Client: The target is reactive intermediate/imine deaminase from a Marinimicrobia bacterium: MKIIKTKKSPKAIGTYSQGIAVEGCVFTSGQIGMDPDTGMLIQDNLKDEIGQIFINLENILIEGGSNLDSIIKLNIYMVDLGDFDILNSVMAELLNVENLPARSTVEVSRLPKDANIEIDAIGKIV

My starting nanobody is: QVQLQESGGGLVQAGSSLRLACAATGSISSLYRVGWYRQAPGKQRGMVAIIFRDGDTQYADSVKGRFTISRDNAKNTVYLQMNSLKPEDTATYYCHALNLRPSSSSGPNFGYWGQGTQVTVSS

Structure prediction before any mutation:
């Protein structure tokens, strides 16, 4: 088991690791659209918020030996499922359509720092 | 908007070398990463090598020590040097670029795929 730490994603500020590598998989913590350099949540454009989430996810995945194309599971938490089409549009450009991951998407009352979307991922080590 | 064109594929004997090139029409220095992926018939497309904007690289275990990814920002080109080729390396090789900060100048897309180039390695 490997504890994953990278400066390319928001540092863990609580009782969690950014990610864990074990048994050929990388398990990420939930990521919101926080820029790790400024510490600011991206909230002025939903597509940019989702893009930052995937930057944060991939940096954790890469540190563990995975990448976006090797994701096998996504867990997605949204405060408004009305944003579903925007999320799907961004994901369709970022993910390999031939290797789409298993996915759960749910609506939640509230996310950390009042983010609109949070995502965690499981990636296969390559 | 970034467009990618692969070249350098072909039919070679096992043990040979090939150099693939991925030429971009936009600036590759602003992209988060550029990578080479391959897909053999009946198999999933898999990562071969990635080069990140900061110069870090990552390789699939199956090509480590034989393949080298490099970037020439002046030519807007990413290369894959493939040495000691094996029949198992036979695949269509694709270039993929990831732009996680779309803008009016880079366009709205987060990812761009090339059309692919065939590499066939005979025994």
């Amino acid at each position: 088991m490997k504890i994953i730490k990278t400066k390319k994603s928001p540092k863990a500020i609580g009782t969690y690791s950014q990610g864990i590598a074990v048994e050929g998989c990388v398990f990420t913590s939930g990521q919101i659209g926080m820029d790790p350099d400024t510490g600011m949540l991206i909230q002025d454009n939903l597509k940019d918020e989702i893009g930052q989430i995937f930057i944060n996810l991939e940096n954790i995945l890469i540190e563990g030996g995975s990448n976006l194309d090797s994701i096998i599971k996504l867990n997605i938490y949204m405060v408004d499922l009305g944003d579903f089409d925007i999320l799907n549009s961004v994901m369709a450009e970022l993910l390999n359509v031939e290797n789409l991951p298993a996915r759960s998407t749910v609506e939640v009352s509230r996310l950390p720092k009042d983010a609109n979307i949070e995502i965690d991922a499981i990636g296969k080590i390559v | 908007q970034v467009q990618l064109q692969e070249s350098g594929g072909g039919l070679v004997q096992a043990g040979s070398s090939l150099r693939l090139a991925c030429a971009a029409t936009g600036s590759i220095s602003s992209l988060y990463r550029v990578g080479w992926y391959r897909q053999a018939p009946g198999k999933q497309r898999g990562m071969v090598a990635i080069i990140f904007r900061d110069g870090d690289t990552q390789y699939a275990d199956s090509v480590k020590g034989r393949f080298t990814i490099s970037r020439d920002n002046a030519k807007n080109t990413v290369y894959l040097q493939m040495n000691s080729l094996k029949p198992e390396d036979t695949a269509t090789y694709y270039c993929h670029a990831l732009n996680l900060r779309p803008s009016s100048s880079s366009g709205p897309n987060f990812g761009y795929w090339g059309q692919g180039t065939q590499v066939t390695v005979s025994s």

Consultant: All structures and binding outcomes here are computed predictions, not measurements.

Client: Numbering each chain sequentially, what does Phe110Pro do in the nanobody's CDR3?

Consultant: Phe110 has no dependable contacts, since the starting design cannot be placed on the target with confidence. The edit gives a poorer predicted binder and is dropped. Its placement is also uncertain, so contacts offer no explanation.

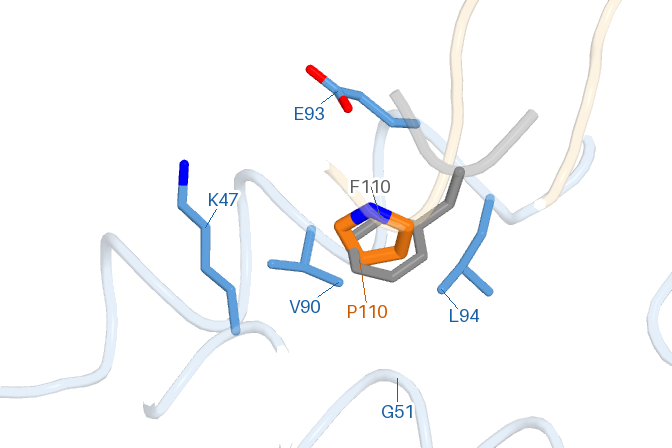
Phe110Pro near target Lys47, Val90 and Glu93, with the old side chain gray, the new one orange and target residues blue. The close-ups each come from a single predicted structure, whose polar contacts are dashed; a bond that most other predictions lack is treated as absent in the text.

Client: What about Asp56Arg in CDR2 with Gly111Ala in CDR3?

Consultant: Neither old residue has a reliable partner. Predicted affinity rises sharply, and this becomes the baseline. Arg56 lies against target Lys8 and Ile62 and hydrogen-bonds to Asn59, despite sharing Lys8's charge. Ala111 rests on target Glu93 and bonds to it through its own backbone. The pair may anchor two loops at once.

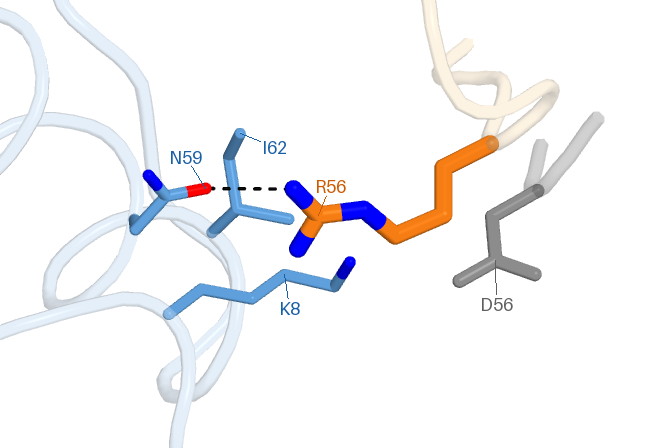
Asp56Arg with target Lys8, Asn59 and Ile62.

Client: And Arg101His with Ala111Gly, both in CDR3?

Consultant: Arg101 touches target Asp48 and hydrogen-bonds to Gln52, while Ala111 holds Glu93. Predicted affinity falls, so the baseline stays. His101 settles on target Ile55, and Gly111 only grazes Glu93. Glycine's flexibility may loosen that hold, though histidine could also contribute.

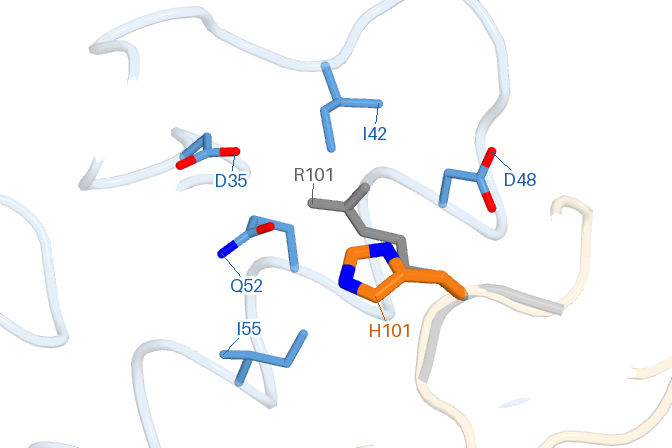
Arg101His with target Asp48, Gln52 and Ile55.

Client: Suppose the step is Leu100Ile with Arg101Thr?

Consultant: Leu100 sits on target Gly51, Ile55 and Leu94, and Arg101 still meets Asp48 and Gln52. This is a better predicted binder, and both edits are kept. Ile100 covers the same hydrophobic patch, while Thr101 has no lasting partner. Binder Pro108 gains a backbone bond to target Lys47, and Phe110 trades packing on Glu93 for Gly51. Two beta-branched residues may reshape CDR3 favorably.

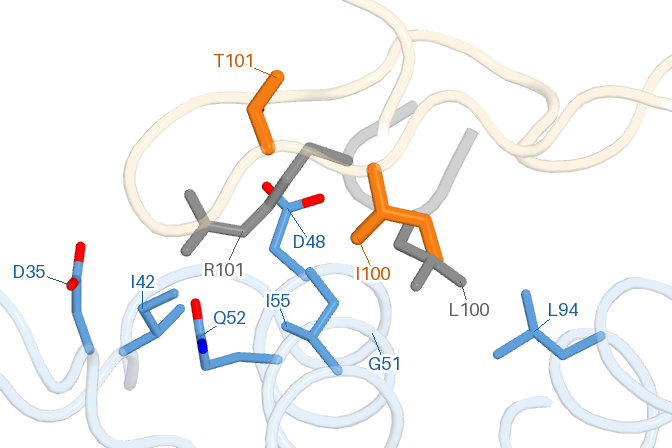
Leu100Ile and Arg101Thr with target Asp48, Gly51, Gln52, Ile55 and Leu94.

Client: How do Ser103Arg, Asn109Pro and Phe110Lys fare together?

Consultant: In CDR3, Ser103 has no regular partner and Asn109 brushes target Lys47 and Glu93. Phe110 covers Lys47, Gly51, Val90 and Leu94, with a backbone bond to Glu93. Predicted affinity is higher, and all three carry forward. Arg103 forms a salt bridge with target Asp44 and a backbone bond to Asp48. Pro109 rests on Lys47 and Val90, while Lys110 hardly reaches Glu93. Added positive charge and a stiffer loop plausibly suit this acidic region.

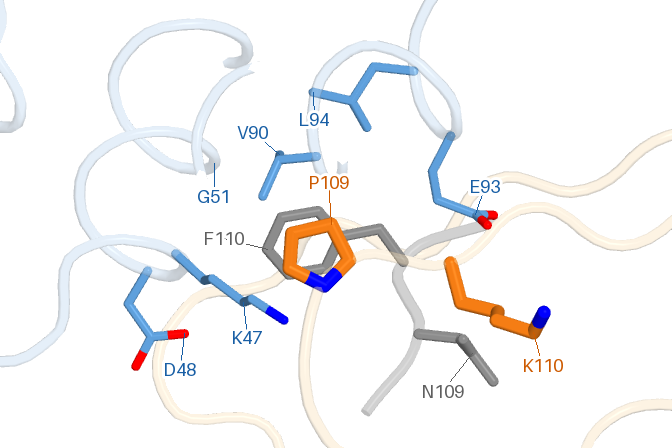
Phe110Lys and Asn109Pro with target Lys47, Val90, Glu93 and Leu94.

Client: What happens with Phe52Asn, Arg56Gln and Ala111His?

Consultant: Phe52, in CDR2, lies on target Glu58 and Ile62. Arg56 meets Lys8, Asn59 and Ile62, and Ala111 bonds to Glu93. The result is a much poorer predicted binder and is discarded. Asn52 hydrogen-bonds to target Asn59, Gln56 keeps only Ile62, and His111 moves to Leu94. Binder Asp54 also loses its salt bridge to Lys8. The new polar contacts probably cannot replace that bridge and the aromatic packing.

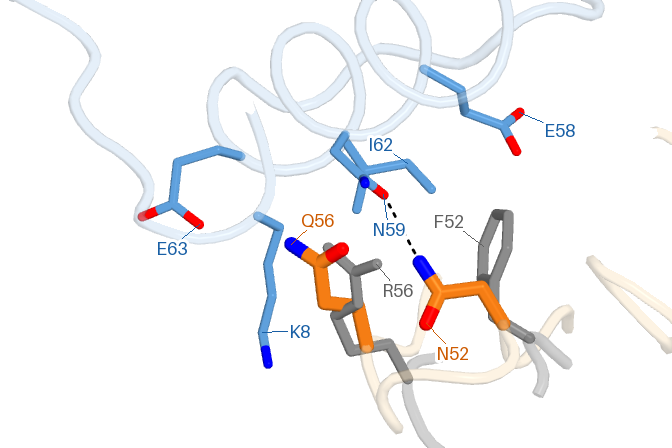
Arg56Gln and Phe52Asn with target Lys8, Glu58, Asn59 and Ile62.

Client: And Phe52Tyr alone?

Consultant: Phe52 again starts against target Glu58 and Ile62. Predicted affinity rises, making this the baseline. Tyr52 keeps both contacts and adds a hydrogen bond to Glu58. Its hydroxyl likely satisfies the carboxylate without sacrificing the ring's fit.

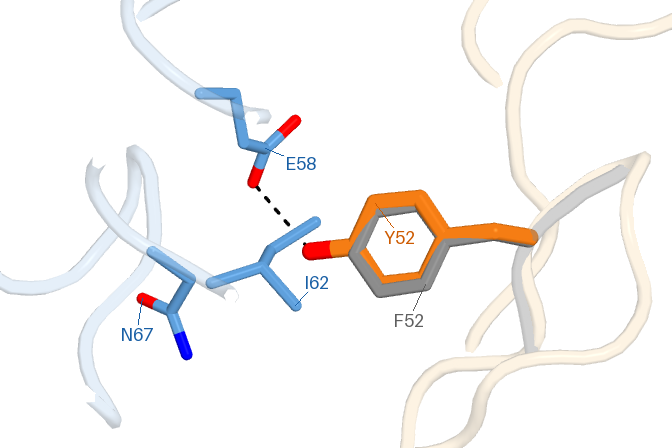
Phe52Tyr with target Glu58, Ile62 and Asn67.

Client: What of Arg33Gly in CDR1 with Leu98Tyr in CDR3?

Consultant: Arg33 forms salt bridges with target Glu58 and Asp69, and Leu98 touches Leu94. Predicted affinity is far lower, so neither edit stays. Gly33 makes no stable contact. Tyr98 reaches target Glu58, Leu68 and Leu94, hydrogen-bonding to Glu58, but binder Tyr32 loses its hold on that glutamate. A neutral ring seems a poor substitute for the missing charge.

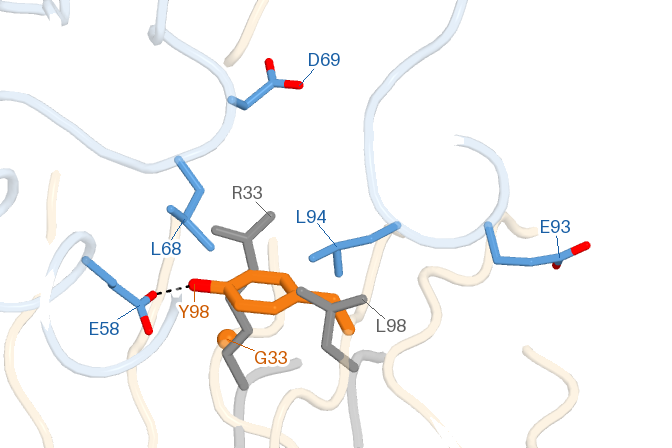
Leu98Tyr and Arg33Gly with target Glu58, Leu68, Asp69 and Leu94.

Client: Does Lys110Arg matter?

Consultant: In the current baseline, Lys110 has a salt bridge to target Glu93. Predicted affinity is essentially unchanged, and lysine stays. Arg110 only skims Glu93, which suggests that the bridge contributes little.

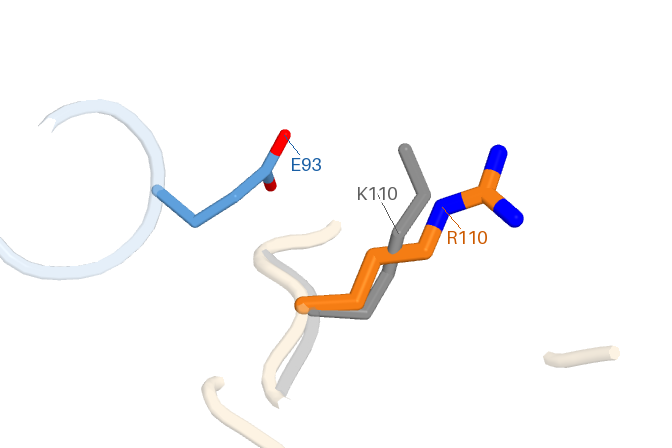
Lys110Arg with target Glu93.

Client: How about Ile50Ser in CDR2?

Consultant: Ile50 makes only glancing contact with target Asn67 and Asp69. The variant is a comparable predicted binder, so the baseline stands. Ser50 has no consistent partner. Elsewhere, binder Ile100 gains target Phe54 and Pro102 leaves Ile55. Position 50 appears peripheral.

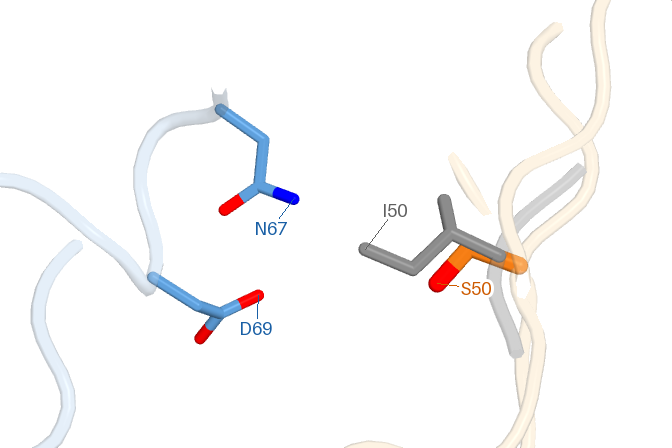
Ile50Ser with target Asn67 and Asp69.

Client: What does Tyr32Ser in CDR1 do alongside Tyr52Asn?

Consultant: Both tyrosines lie against target Glu58 and hydrogen-bond to it, with Tyr32 also covering Ile55 and Tyr52 covering Ile62. Predicted affinity falls steeply, and the pair is rejected. The nanobody no longer docks with any confidence. Small polar residues presumably cannot cover this helix as the two rings do.

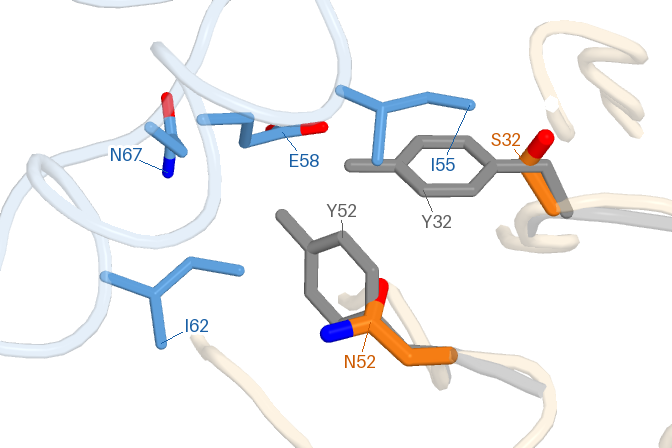
Tyr52Asn and Tyr32Ser, laid onto the earlier design's pose, with target Ile55, Glu58, Ile62 and Asn67.

Client: And restoring two starting residues, Arg56Asp and Lys110Phe?

Consultant: Arg56 contacts target Lys8, Asn59 and Ile62, while Lys110 pairs with Glu93. This is a far poorer predicted binder and is set aside. Asp56 forms a salt bridge with Lys8 but leaves Asn59 and Ile62. Phe110 covers target Lys47, Val90 and Glu93, while binder Pro102 and Arg103 lose contacts with Asp48. Arginine's reach may outweigh charge matching, though the CDR3 changes could also be responsible.

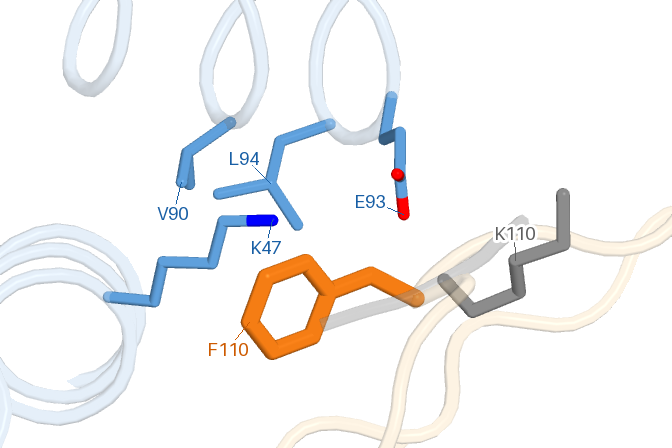
Lys110Phe with target Lys47, Val90, Glu93 and Leu94.

Client: What about Tyr59Lys in CDR2?

Consultant: Tyr59 scarcely meets target Val126. Predicted affinity is higher, so Lys59 joins the baseline. It has no persistent target contact, while binder Pro109 gains Leu94 and Pro102 loses Ile42. The contacts do not clearly explain the gain.

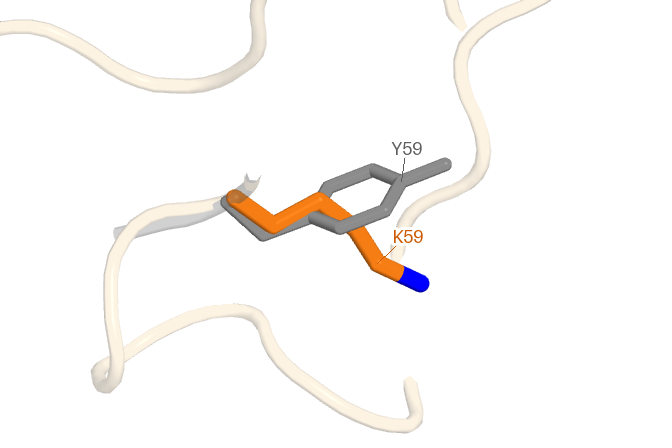
Tyr59Lys, with no target residue close enough to be drawn.

Client: And Arg56Val with Ala111Lys?

Consultant: Arg56 retains its three target partners, and Ala111 rests on Glu93 with its backbone bond. Predicted affinity falls, leaving the baseline in place. Val56 only brushes target Lys8 and Ile62. Lys111 keeps the Glu93 contacts and adds a bond to the backbone of Ala92, but binder Lys110 loses its salt bridge. Valine may simply be too short, although its effect is not isolated.

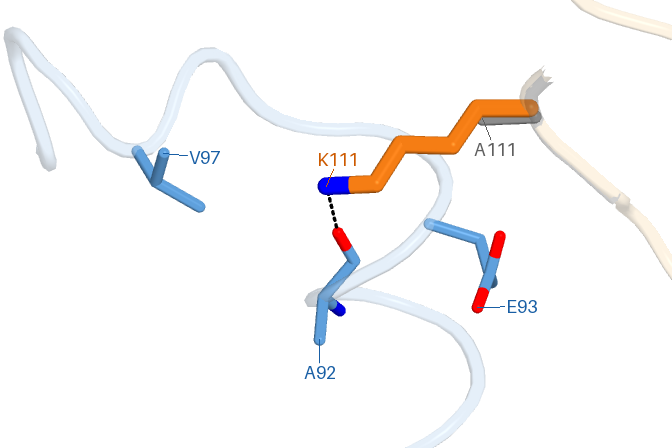
Ala111Lys with target Ala92, Glu93 and Val97.

Client: How does Arg33Ala do with Gly107Asn in CDR3?

Consultant: Arg33 bridges target Glu58 and Asp69, whereas Gly107 just grazes Asp48. Predicted affinity is much lower, and both edits are dropped. Neither new residue finds a steady partner, and binder Pro108 and Pro109 come away from target Lys47. Lost salt bridges are a likely cause, perhaps alongside a disturbed CDR3.

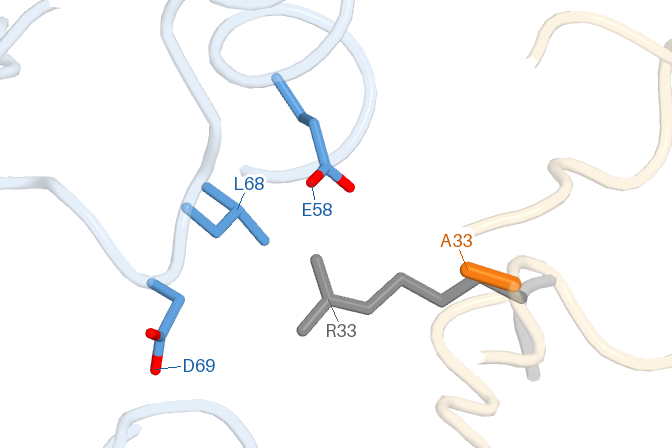
Arg33Ala with target Glu58, Leu68 and Asp69.

Client: And Arg33His by itself?

Consultant: Arg33 starts with the same two salt bridges. The edit yields a much poorer predicted binder, so arginine stays. His33 touches and hydrogen-bonds to target Glu58 but misses Asp69, and binder Tyr32 loses Ile55 and Glu58. Shorter and mostly neutral, histidine apparently cannot serve both acids.

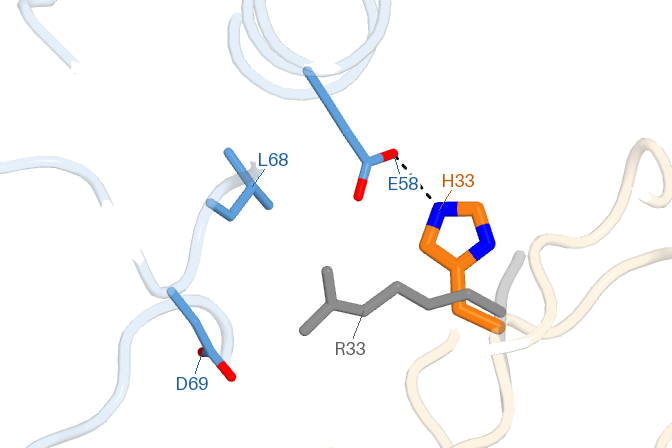
Arg33His with target Glu58, Leu68 and Asp69.

Client: Which design comes out best overall?

Consultant: The baseline reached with Tyr59Lys, which also carries Phe52Tyr, Asp56Arg, Leu100Ile, Arg101Thr, Ser103Arg, Asn109Pro, Phe110Lys and Gly111Ala. It is a far better predicted binder than the start, with a confidently modelled interface.

Its sequence is: QVQLQESGGGLVQAGSSLRLACAATGSISSLYRVGWYRQAPGKQRGMVAIIYRDGRTQKADSVKGRFTISRDNAKNTVYLQMNSLKPEDTATYYCHALNITPRSSSGPPKAYWGQGTQVTVSS

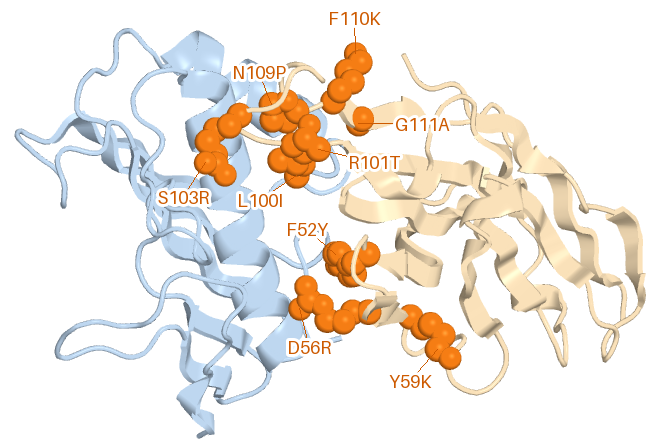
The whole final complex, with the target pale blue, the binder pale orange and side chains that differ from the start as orange spheres.

Client: So what does this target want from a binder?

Consultant: The predictions favor a long, positive side chain at binder position 33, spanning target Glu58 and Asp69. They also favor tyrosines at 32 and 52, which bond to Glu58 while covering Ile55 and Ile62. Arg33 and Tyr52 have support from single edits.

Evidence from combined edits favors a long arginine at 56, reaching target Asn59 and Ile62, with binder Asp54 pairing with Lys8. In CDR3, the favored design places hydrophobic Leu98, Ile100, Pro102 and Pro109 over the target helices around Ile55, Val90 and Leu94, and sets Ala111 against Glu93. Binder Tyr37, Gln44, Arg45 and Gln58 add hydrogen bonds to target loops, though no step tests them.

Position 50 tolerates serine, 110 takes lysine or arginine, and 59 prefers lysine to tyrosine for unclear reasons. The predictions argue against replacing Arg33, shrinking the aromatic pair or shortening Arg56, even when the replacement offers a new hydrogen bond or salt bridge.